Interviewer: The target is an IPT/TIG domain-containing protein from a marine sediment metagenome, possibly just one domain of it, and the binder is a nanobody.

Target: MGVKIGELTIALNGSNSSAISGRTLRTLSSIMIVAPAALDGTVTVQVPDGIGSSPTWVNLTRPSGSAAGHVDVTIGSSKAIILDSVPAHGLRVSSAASEDPAKVFPIFGEEKAHQ

Starting design: QVQLQESGGGLVAAGGSLRLSCAASGNVLKINLTGWYRQAPGKERELVASIRKKGRTNYADSVKGRFTISRDNAKNTVYLAMASLKPEDTAVYYCAAKMASDNPSDSTTVSSMDYWGQGTQVTVSS

Here is the predicted structure of the unmutated complex.
Amino acid sequence: MGVKIGELTIALNGSNSSAISGRTLRTLSSIMIVAPAALDGTVTVQVPDGIGSSPTWVNLTRPSGSAAGHVDVTIGSSKAIILDSVPAHGLRVSSAASEDPAKVFPIFGEEKAHQ
Amino acid sequence: QVQLQESGGGLVAAGGSLRLSCAASGNVLKINLTGWYRQAPGKERELVASIRKKGRTNYADSVKGRFTISRDNAKNTVYLAMASLKPEDTAVYYCAAKMASDNPSDSTTVSSMDYWGQGTQVTVSS
């Protein structure tokens, strides 16, 4: 499963976590995000639309299994998700609600093979 | 993306009671604090009472013991029950909401609030 590379925290009374930098993400072949218990809102995984100082954060999606659709990547309370296609520019989690207390999401990564 | 609608203001005799309501709609799950503020003629807008998502309340010294802030989560409505009203309580009362933030603070200053209602007049006759 790789090594712990940090934590994403949604602060008390916040809804968006800090972000994992693109520099860190580009070293990884996969990443696992683990949600704590008792999330107040639906938590999505978000990526930036660019690398500027104030990017717009958009929901990461996956195919729904239907030809017509894509669905947001979400993480349920006390569950984990693995991304085998690691975003290159940034990654955070976002709650649909204000979180109370603070919610901490441990993050684990697999390093890319050395060349 | 939050709309706030106040109601319940009016004219009341000194010693009387009123209950103000602030109904919230839109992105209400992201509200972390709702507050009642008031502005009397010639004065700056000031905090009267606030209530956080988990129910913690705070009151201005001038209203402690007389006013009670409460919330009905099923109706997304915050109330201000005002008792023992005085002429000094005459003001326009405003509901305001603070939204979830990446760098949250406990500030209740007027400039820290994200959304405001239109205001409701409370007039206390002597």

How does the nanobody sit?

Designer: Mostly against target loops. Every structure and outcome here is a computed prediction, untested by experiment. Numbering is sequential along each chain, with no antibody scheme applied.

In CDR1, Leu29 and Lys30 lie against the target's Ala97, and Asn32 meets its Asn13. In CDR2, Lys53 reaches the target's Ser98 and Lys54 its Asp40. CDR3, from Ala100 to Pro104, follows the target stretch between Ala11 and Asn16. The best design so far, initially this one, is our reference.

Interviewer: What happens with the binder's asparagine 32 to methionine and serine 101 to threonine?

Designer: The variant comes out level in the prediction, so the reference stays. Met32 still rests on the target's Asn13 but loses the hydrogen bond to its backbone. Thr101 also gives up a backbone bond to Asn13, while the binder's Pro104 gains contact with the target's Gly14. Those hydrogen bonds seem dispensable in this combination.

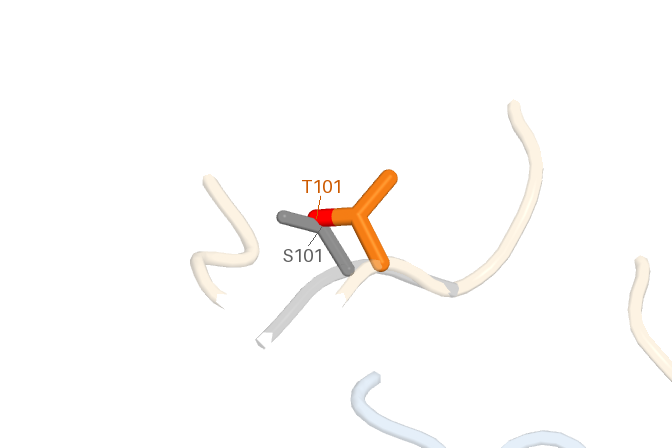
Serine 101 to threonine, with old side chains gray, new ones orange and target residues blue, though none is close enough to draw here. These views use one predicted model apiece and draw its polar contacts as dashes; only those that persist from model to model count as bonds in the text.

Interviewer: And lysine 30 to serine?

Designer: That comes out behind in the prediction. Lys30 lies against the target's Ser15, Ala96 and Ala97, and with serine the nanobody has no reliable placement. Lysine's long carbon chain probably covers surface that serine cannot reach.

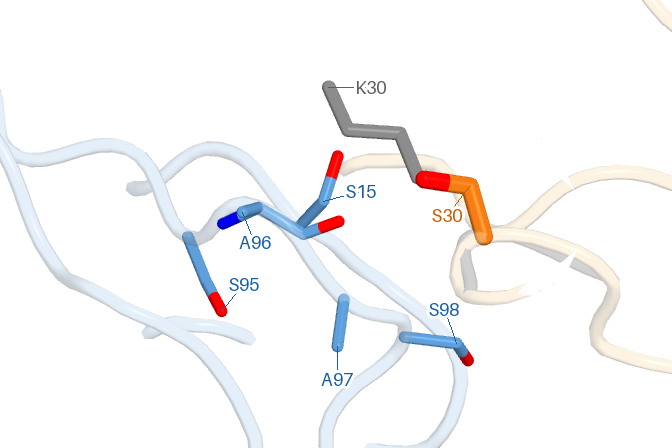
Lysine 30 to serine, laid onto the reference pose, with target Ser15 and Ser95 through Ser98.

Interviewer: What about leucine 29 to methionine with alanine 100 to glycine?

Designer: The pair falls behind in the prediction. Leu29 contacts the target's Ala97, and Ala100 sits against its Gly14 and Ser98. The variant's position is uncertain. Both changes add flexibility, and glycine removes a packing methyl group, but either could be responsible.

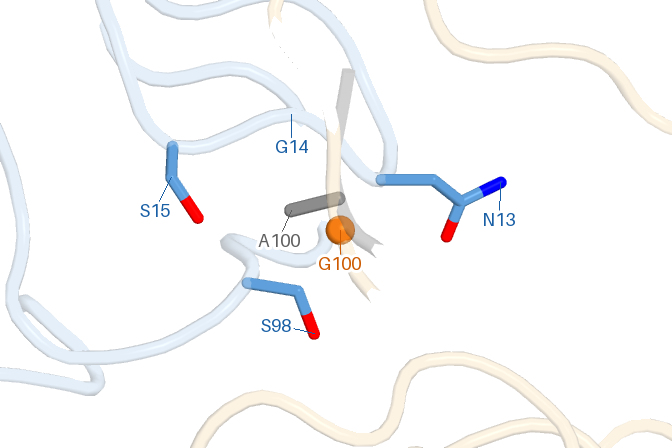
Alanine 100 to glycine, with target Asn13, Gly14, Ser15 and Ser98.

Interviewer: Suppose the only change is leucine 29 to isoleucine.

Designer: It comes out behind in the prediction, with no dependable pose. Besides touching the target's Ala97, Leu29 makes a backbone hydrogen bond with its Ser98. Isoleucine is similarly hydrophobic but branches nearer the backbone, which may disturb that arrangement.

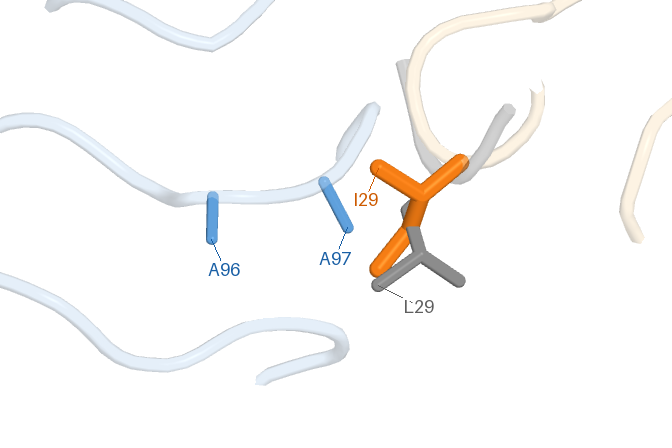
Leucine 29 to isoleucine, with target Ala96 and Ala97.

Interviewer: How does proline 104 to methionine fare?

Designer: The prediction puts it behind. Pro104 lies across the target's Ala11, Leu12 and Asn13, whereas the methionine variant cannot be placed with confidence. Proline's ring restricts the backbone, so it may shape CDR3 as well as provide contact.

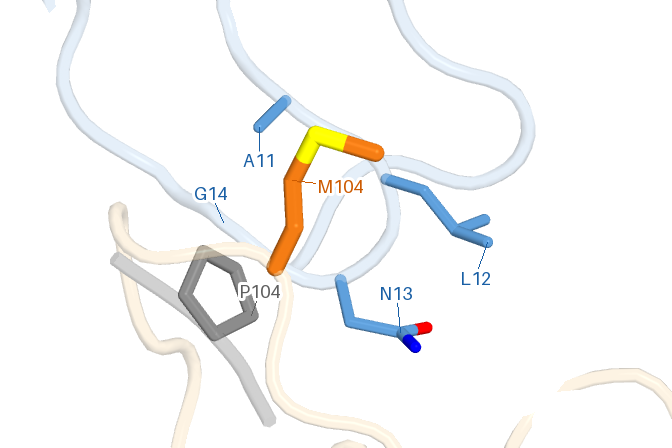
Proline 104 to methionine, with target Ala11 through Gly14.

Interviewer: Take lysine 53 to histidine with serine 101 to glycine.

Designer: Together they come out behind in the prediction. In the reference, Lys53 bonds to the backbone of the target's Ser98, and Ser101 to that of its Asn13. The variant finds no clear seat. Histidine's shorter reach or glycine's looseness could explain it.

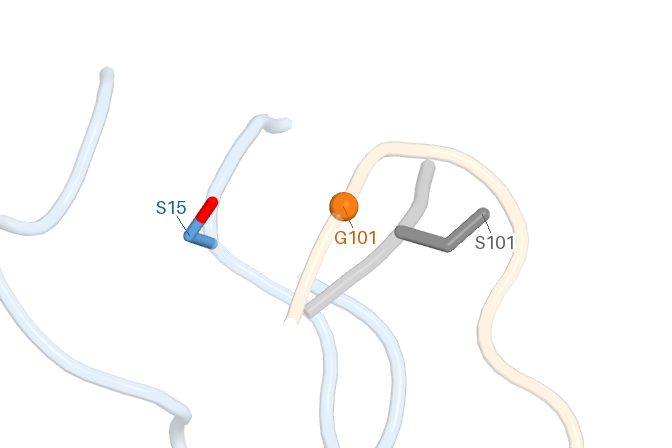
Serine 101 to glycine, with target Ser15.

Interviewer: And lysine 30 to asparagine with asparagine 32 to alanine?

Designer: This variant lands behind in the prediction, its pose unresolved. Asparagine is short for Lys30's span across the target's Ser15, Ala96 and Ala97, and alanine has no amide to bond with its Asn13. Shortening position 30 alone has already hurt, so the alanine's share is unclear.

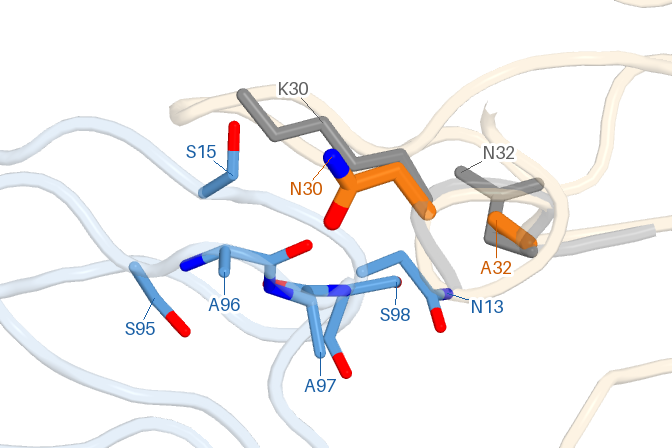
Lysine 30 to asparagine and asparagine 32 to alanine, laid onto the reference pose, with target Asn13, Ser15 and Ser95 through Ser98.

Interviewer: What does lysine 54 to alanine do?

Designer: It comes out behind in the prediction. Lys54 forms a salt bridge with the target's Asp40 and leans on its Asp100. Alanine offers neither charge nor length to that acidic patch, which likely explains why the docking becomes uncertain.

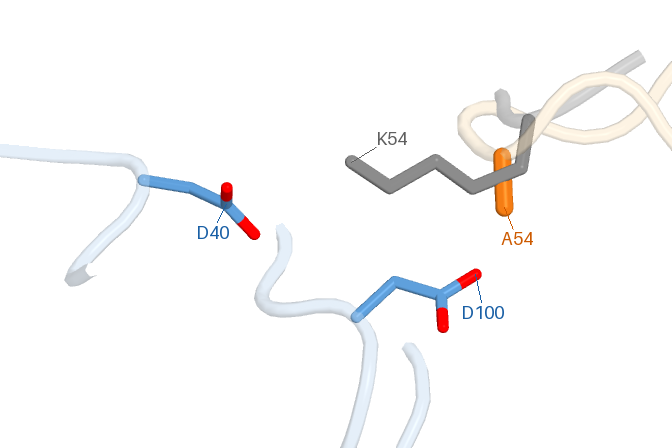
Lysine 54 to alanine, with target Asp40 and Asp100.

Interviewer: How about leucine 29 to asparagine with proline 104 to glycine?

Designer: In the prediction it ends up behind, without a trustworthy pose. A polar group replaces the leucine on the target's Ala97, and the ring against its Ala11, Leu12 and Asn13 disappears. Both positions have resisted single changes, so both may contribute.

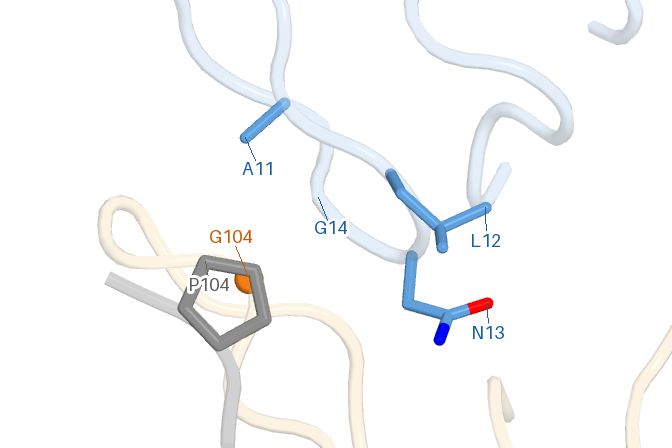
Proline 104 to glycine, with target Ala11 through Gly14.

Interviewer: Consider lysine 53 to glycine with aspartate 102 to asparagine.

Designer: These come out behind in the prediction, and no placement is convincing. Glycine removes the side chain that bonds to the target's Ser98, while asparagine neutralizes the group that bonds to its Asn16. Their effects cannot be separated.

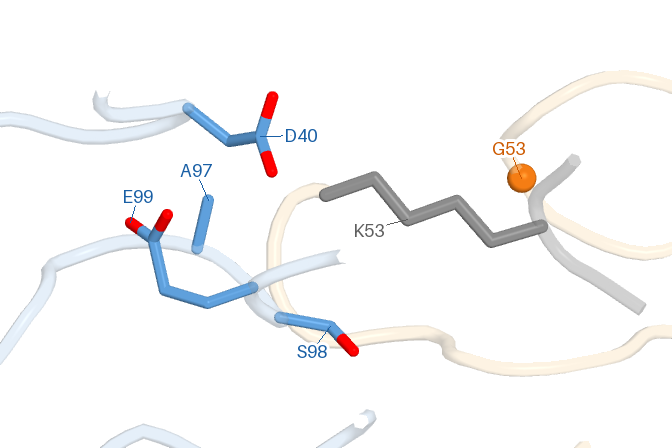
Lysine 53 to glycine, with target Asp40, Ala97, Ser98 and Glu99.

Interviewer: What about methionine 99 to alanine?

Designer: It comes out ahead in the prediction and becomes the reference. Neither side chain keeps steady contact with the target. Elsewhere, though, Lys30 gains a hydrogen bond to the backbone of the target's Ser95, and Asn32 now touches and bonds with its Ser98. Removing bulk from CDR3 may let neighboring CDR1 settle differently.

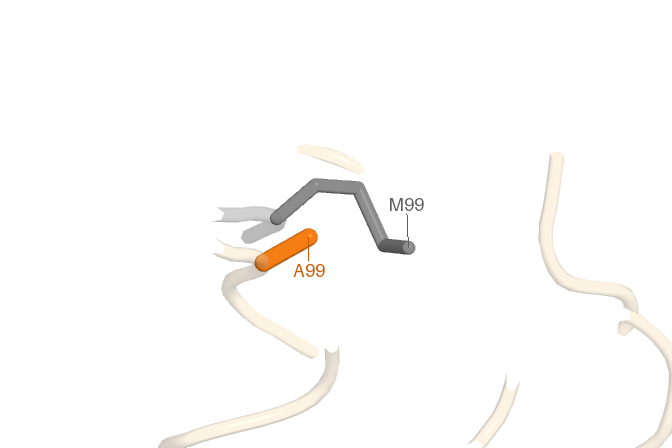
Methionine 99 to alanine, with no target residue near enough to draw.

Interviewer: With Ala99 in place, what of lysine 30 to serine and alanine 100 to serine?

Designer: The variant comes out far behind in the prediction, with no secure pose. Lys30 now bonds to the target's Ser15 and Ser95, so shortening it plausibly sacrifices more. Ser100 also adds a hydroxyl where a methyl meets the target's Gly14 and Ser98, though its own effect is unknown.

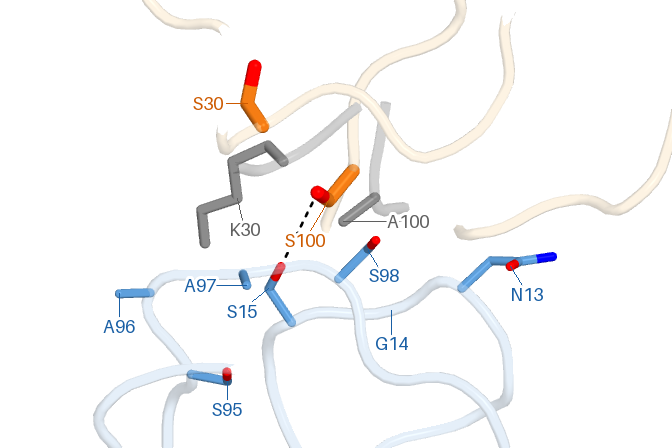
Alanine 100 to serine and lysine 30 to serine, with target Asn13 through Ser15 and Ser95 through Ser98.

Interviewer: And aspartate 106 to tyrosine?

Designer: The prediction leaves it far behind. Asp106 only grazes the target's Asn13, yet with tyrosine the complex has no well-defined arrangement. So faint a contact doesn't explain the size of the drop.

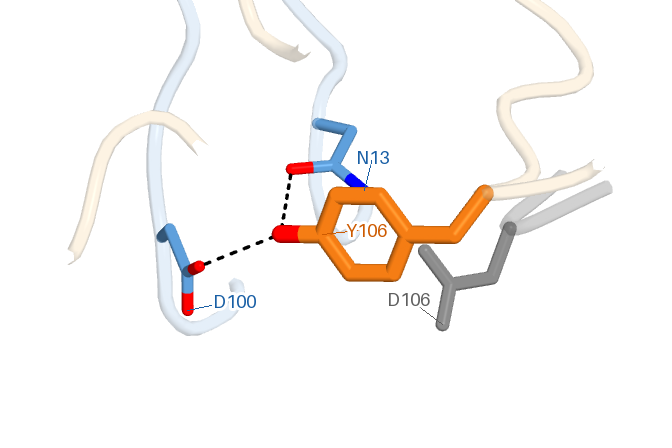
Aspartate 106 to tyrosine, with target Asn13 and Asp100.

Interviewer: What follows from alanine 99 to tyrosine with proline 104 to glutamine?

Designer: They come out behind in the prediction. Tyr99 makes no lasting target contact, and Gln104 touches the target's Ala11 instead of its Leu12 and Asn13. Asp102 engages the target's Asn16 more, but Lys30 loses its bonds to Ser15 and Ser95, and Asn32 its bond to Ser98. That fits bulk at 99 hindering CDR1, although losing the proline could also matter.

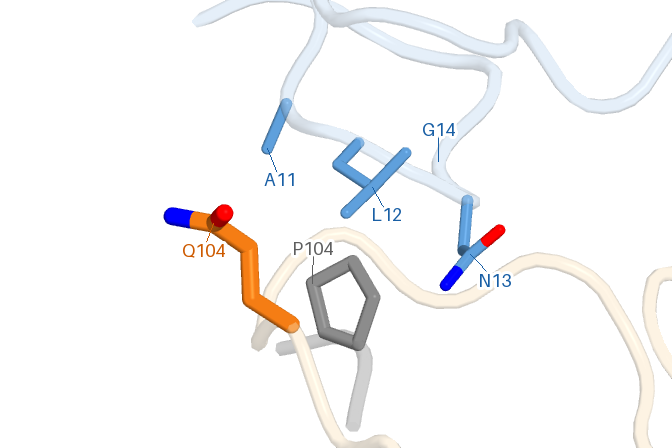
Proline 104 to glutamine, with target Ala11 through Gly14.

Interviewer: How does aspartate 102 to serine do?

Designer: It falls far behind in the prediction, and the pose becomes doubtful. Asp102 merely brushes the target's Asn16 in this reference, so contacts explain little. Its charge or its influence on loop shape may be what counts.

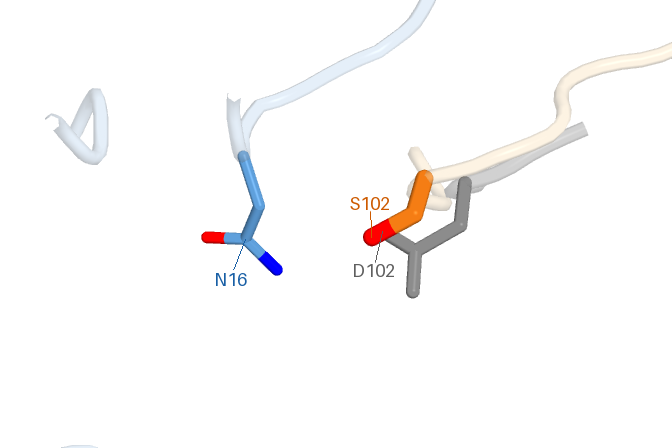
Aspartate 102 to serine, with target Asn16.

Interviewer: And alanine 100 to methionine with serine 101 to threonine?

Designer: Far behind is where they come out in the prediction, with no settled placement. Methionine may crowd the spot where Ala100 meets the target's Gly14 and Ser98. Threonine may disrupt Ser101's backbone bond to the target's Asn13, but it was tolerated in an earlier pairing, making methionine the likelier cause.

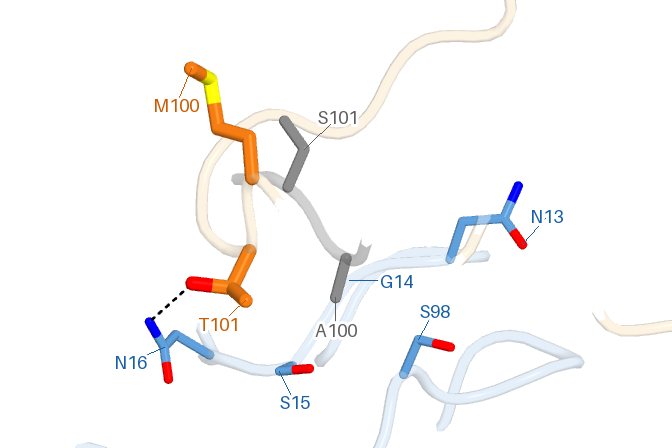
Serine 101 to threonine and alanine 100 to methionine, with target Asn13 through Asn16 and Ser98.

Interviewer: What about asparagine 32 to tyrosine with threonine 109 to serine?

Designer: This pair comes out far ahead in the prediction, and both changes enter the reference. Tyr32 rests on the target's Asn13 and gives up Asn32's contacts with Ser98. That serine instead gains hydrogen bonds from the binder's Ile31 backbone and Lys53, while Pro104 leaves the target's Leu12. An aromatic ring offers asparagine a broad surface, which may help. Position 109 has no steady target contact before or after, but could act indirectly, so the credit belongs to the pair.

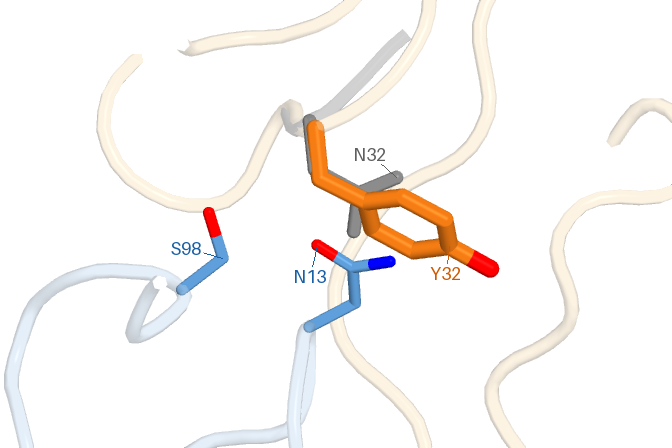
Asparagine 32 to tyrosine, with target Asn13 and Ser98.

Interviewer: On this reference, what does aspartate 106 to tyrosine do?

Designer: It comes out ahead in the prediction and is kept. Asp106 has no persistent target contact here, whereas Tyr106 both lies against the target's Asn13 and hydrogen-bonds to it. The same change fell far behind before Tyr32 and Ser109 arrived, so they presumably create a setting that accommodates the ring.

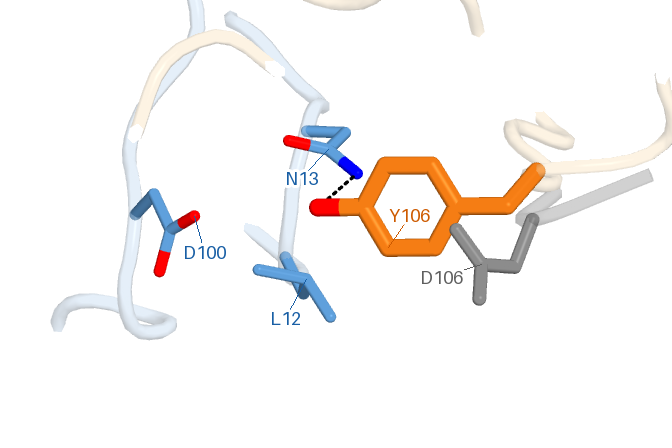
Aspartate 106 to tyrosine, with target Leu12, Asn13 and Asp100.

Interviewer: Which design is best overall?

Designer: That one, carrying Tyr32, Ala99, Tyr106 and Ser109. It comes out far ahead of the start in the prediction, with a confidently modelled interface.

Final design: QVQLQESGGGLVAAGGSLRLSCAASGNVLKIYLTGWYRQAPGKERELVASIRKKGRTNYADSVKGRFTISRDNAKNTVYLAMASLKPEDTAVYYCAAKAASDNPSYSTSVSSMDYWGQGTQVTVSS

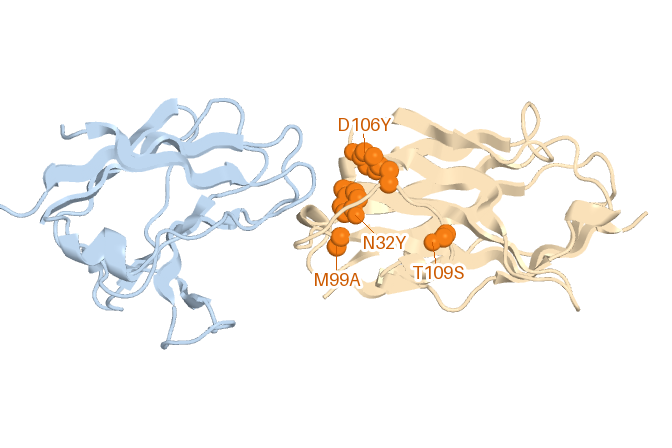
The whole final complex, with the target pale blue, the binder pale orange and side chains that differ from the start as orange spheres.

Interviewer: So what does this target want from a binder?

Designer: The predictions favor surrounding the target's Asn13 with rings, from the binder's Tyr32, Pro104 and Tyr106, though the last helps only alongside Tyr32 and Ser109. They favor Leu29 on the target's Ala97, with its backbone bonded to Ser98, and a long Lys30 reaching the target's Ser15, Ser95 and Ala96.

Positive charge suits the acidic patch. In the final model, the binder's Lys53 makes the salt bridge to Asp40 and bonds to Ser98, while Lys54 bonds to the backbone of the target's Asp100. Small alanines are favored at binder position 99, away from the target, and at 100, against its Gly14, Ser15 and Ser98, although 100 was only changed in pairs.

The predictions discourage shortening those lysines, replacing Leu29 or Pro104, and putting bulk at 99. They also favor keeping Asp102, however little of the target it touches.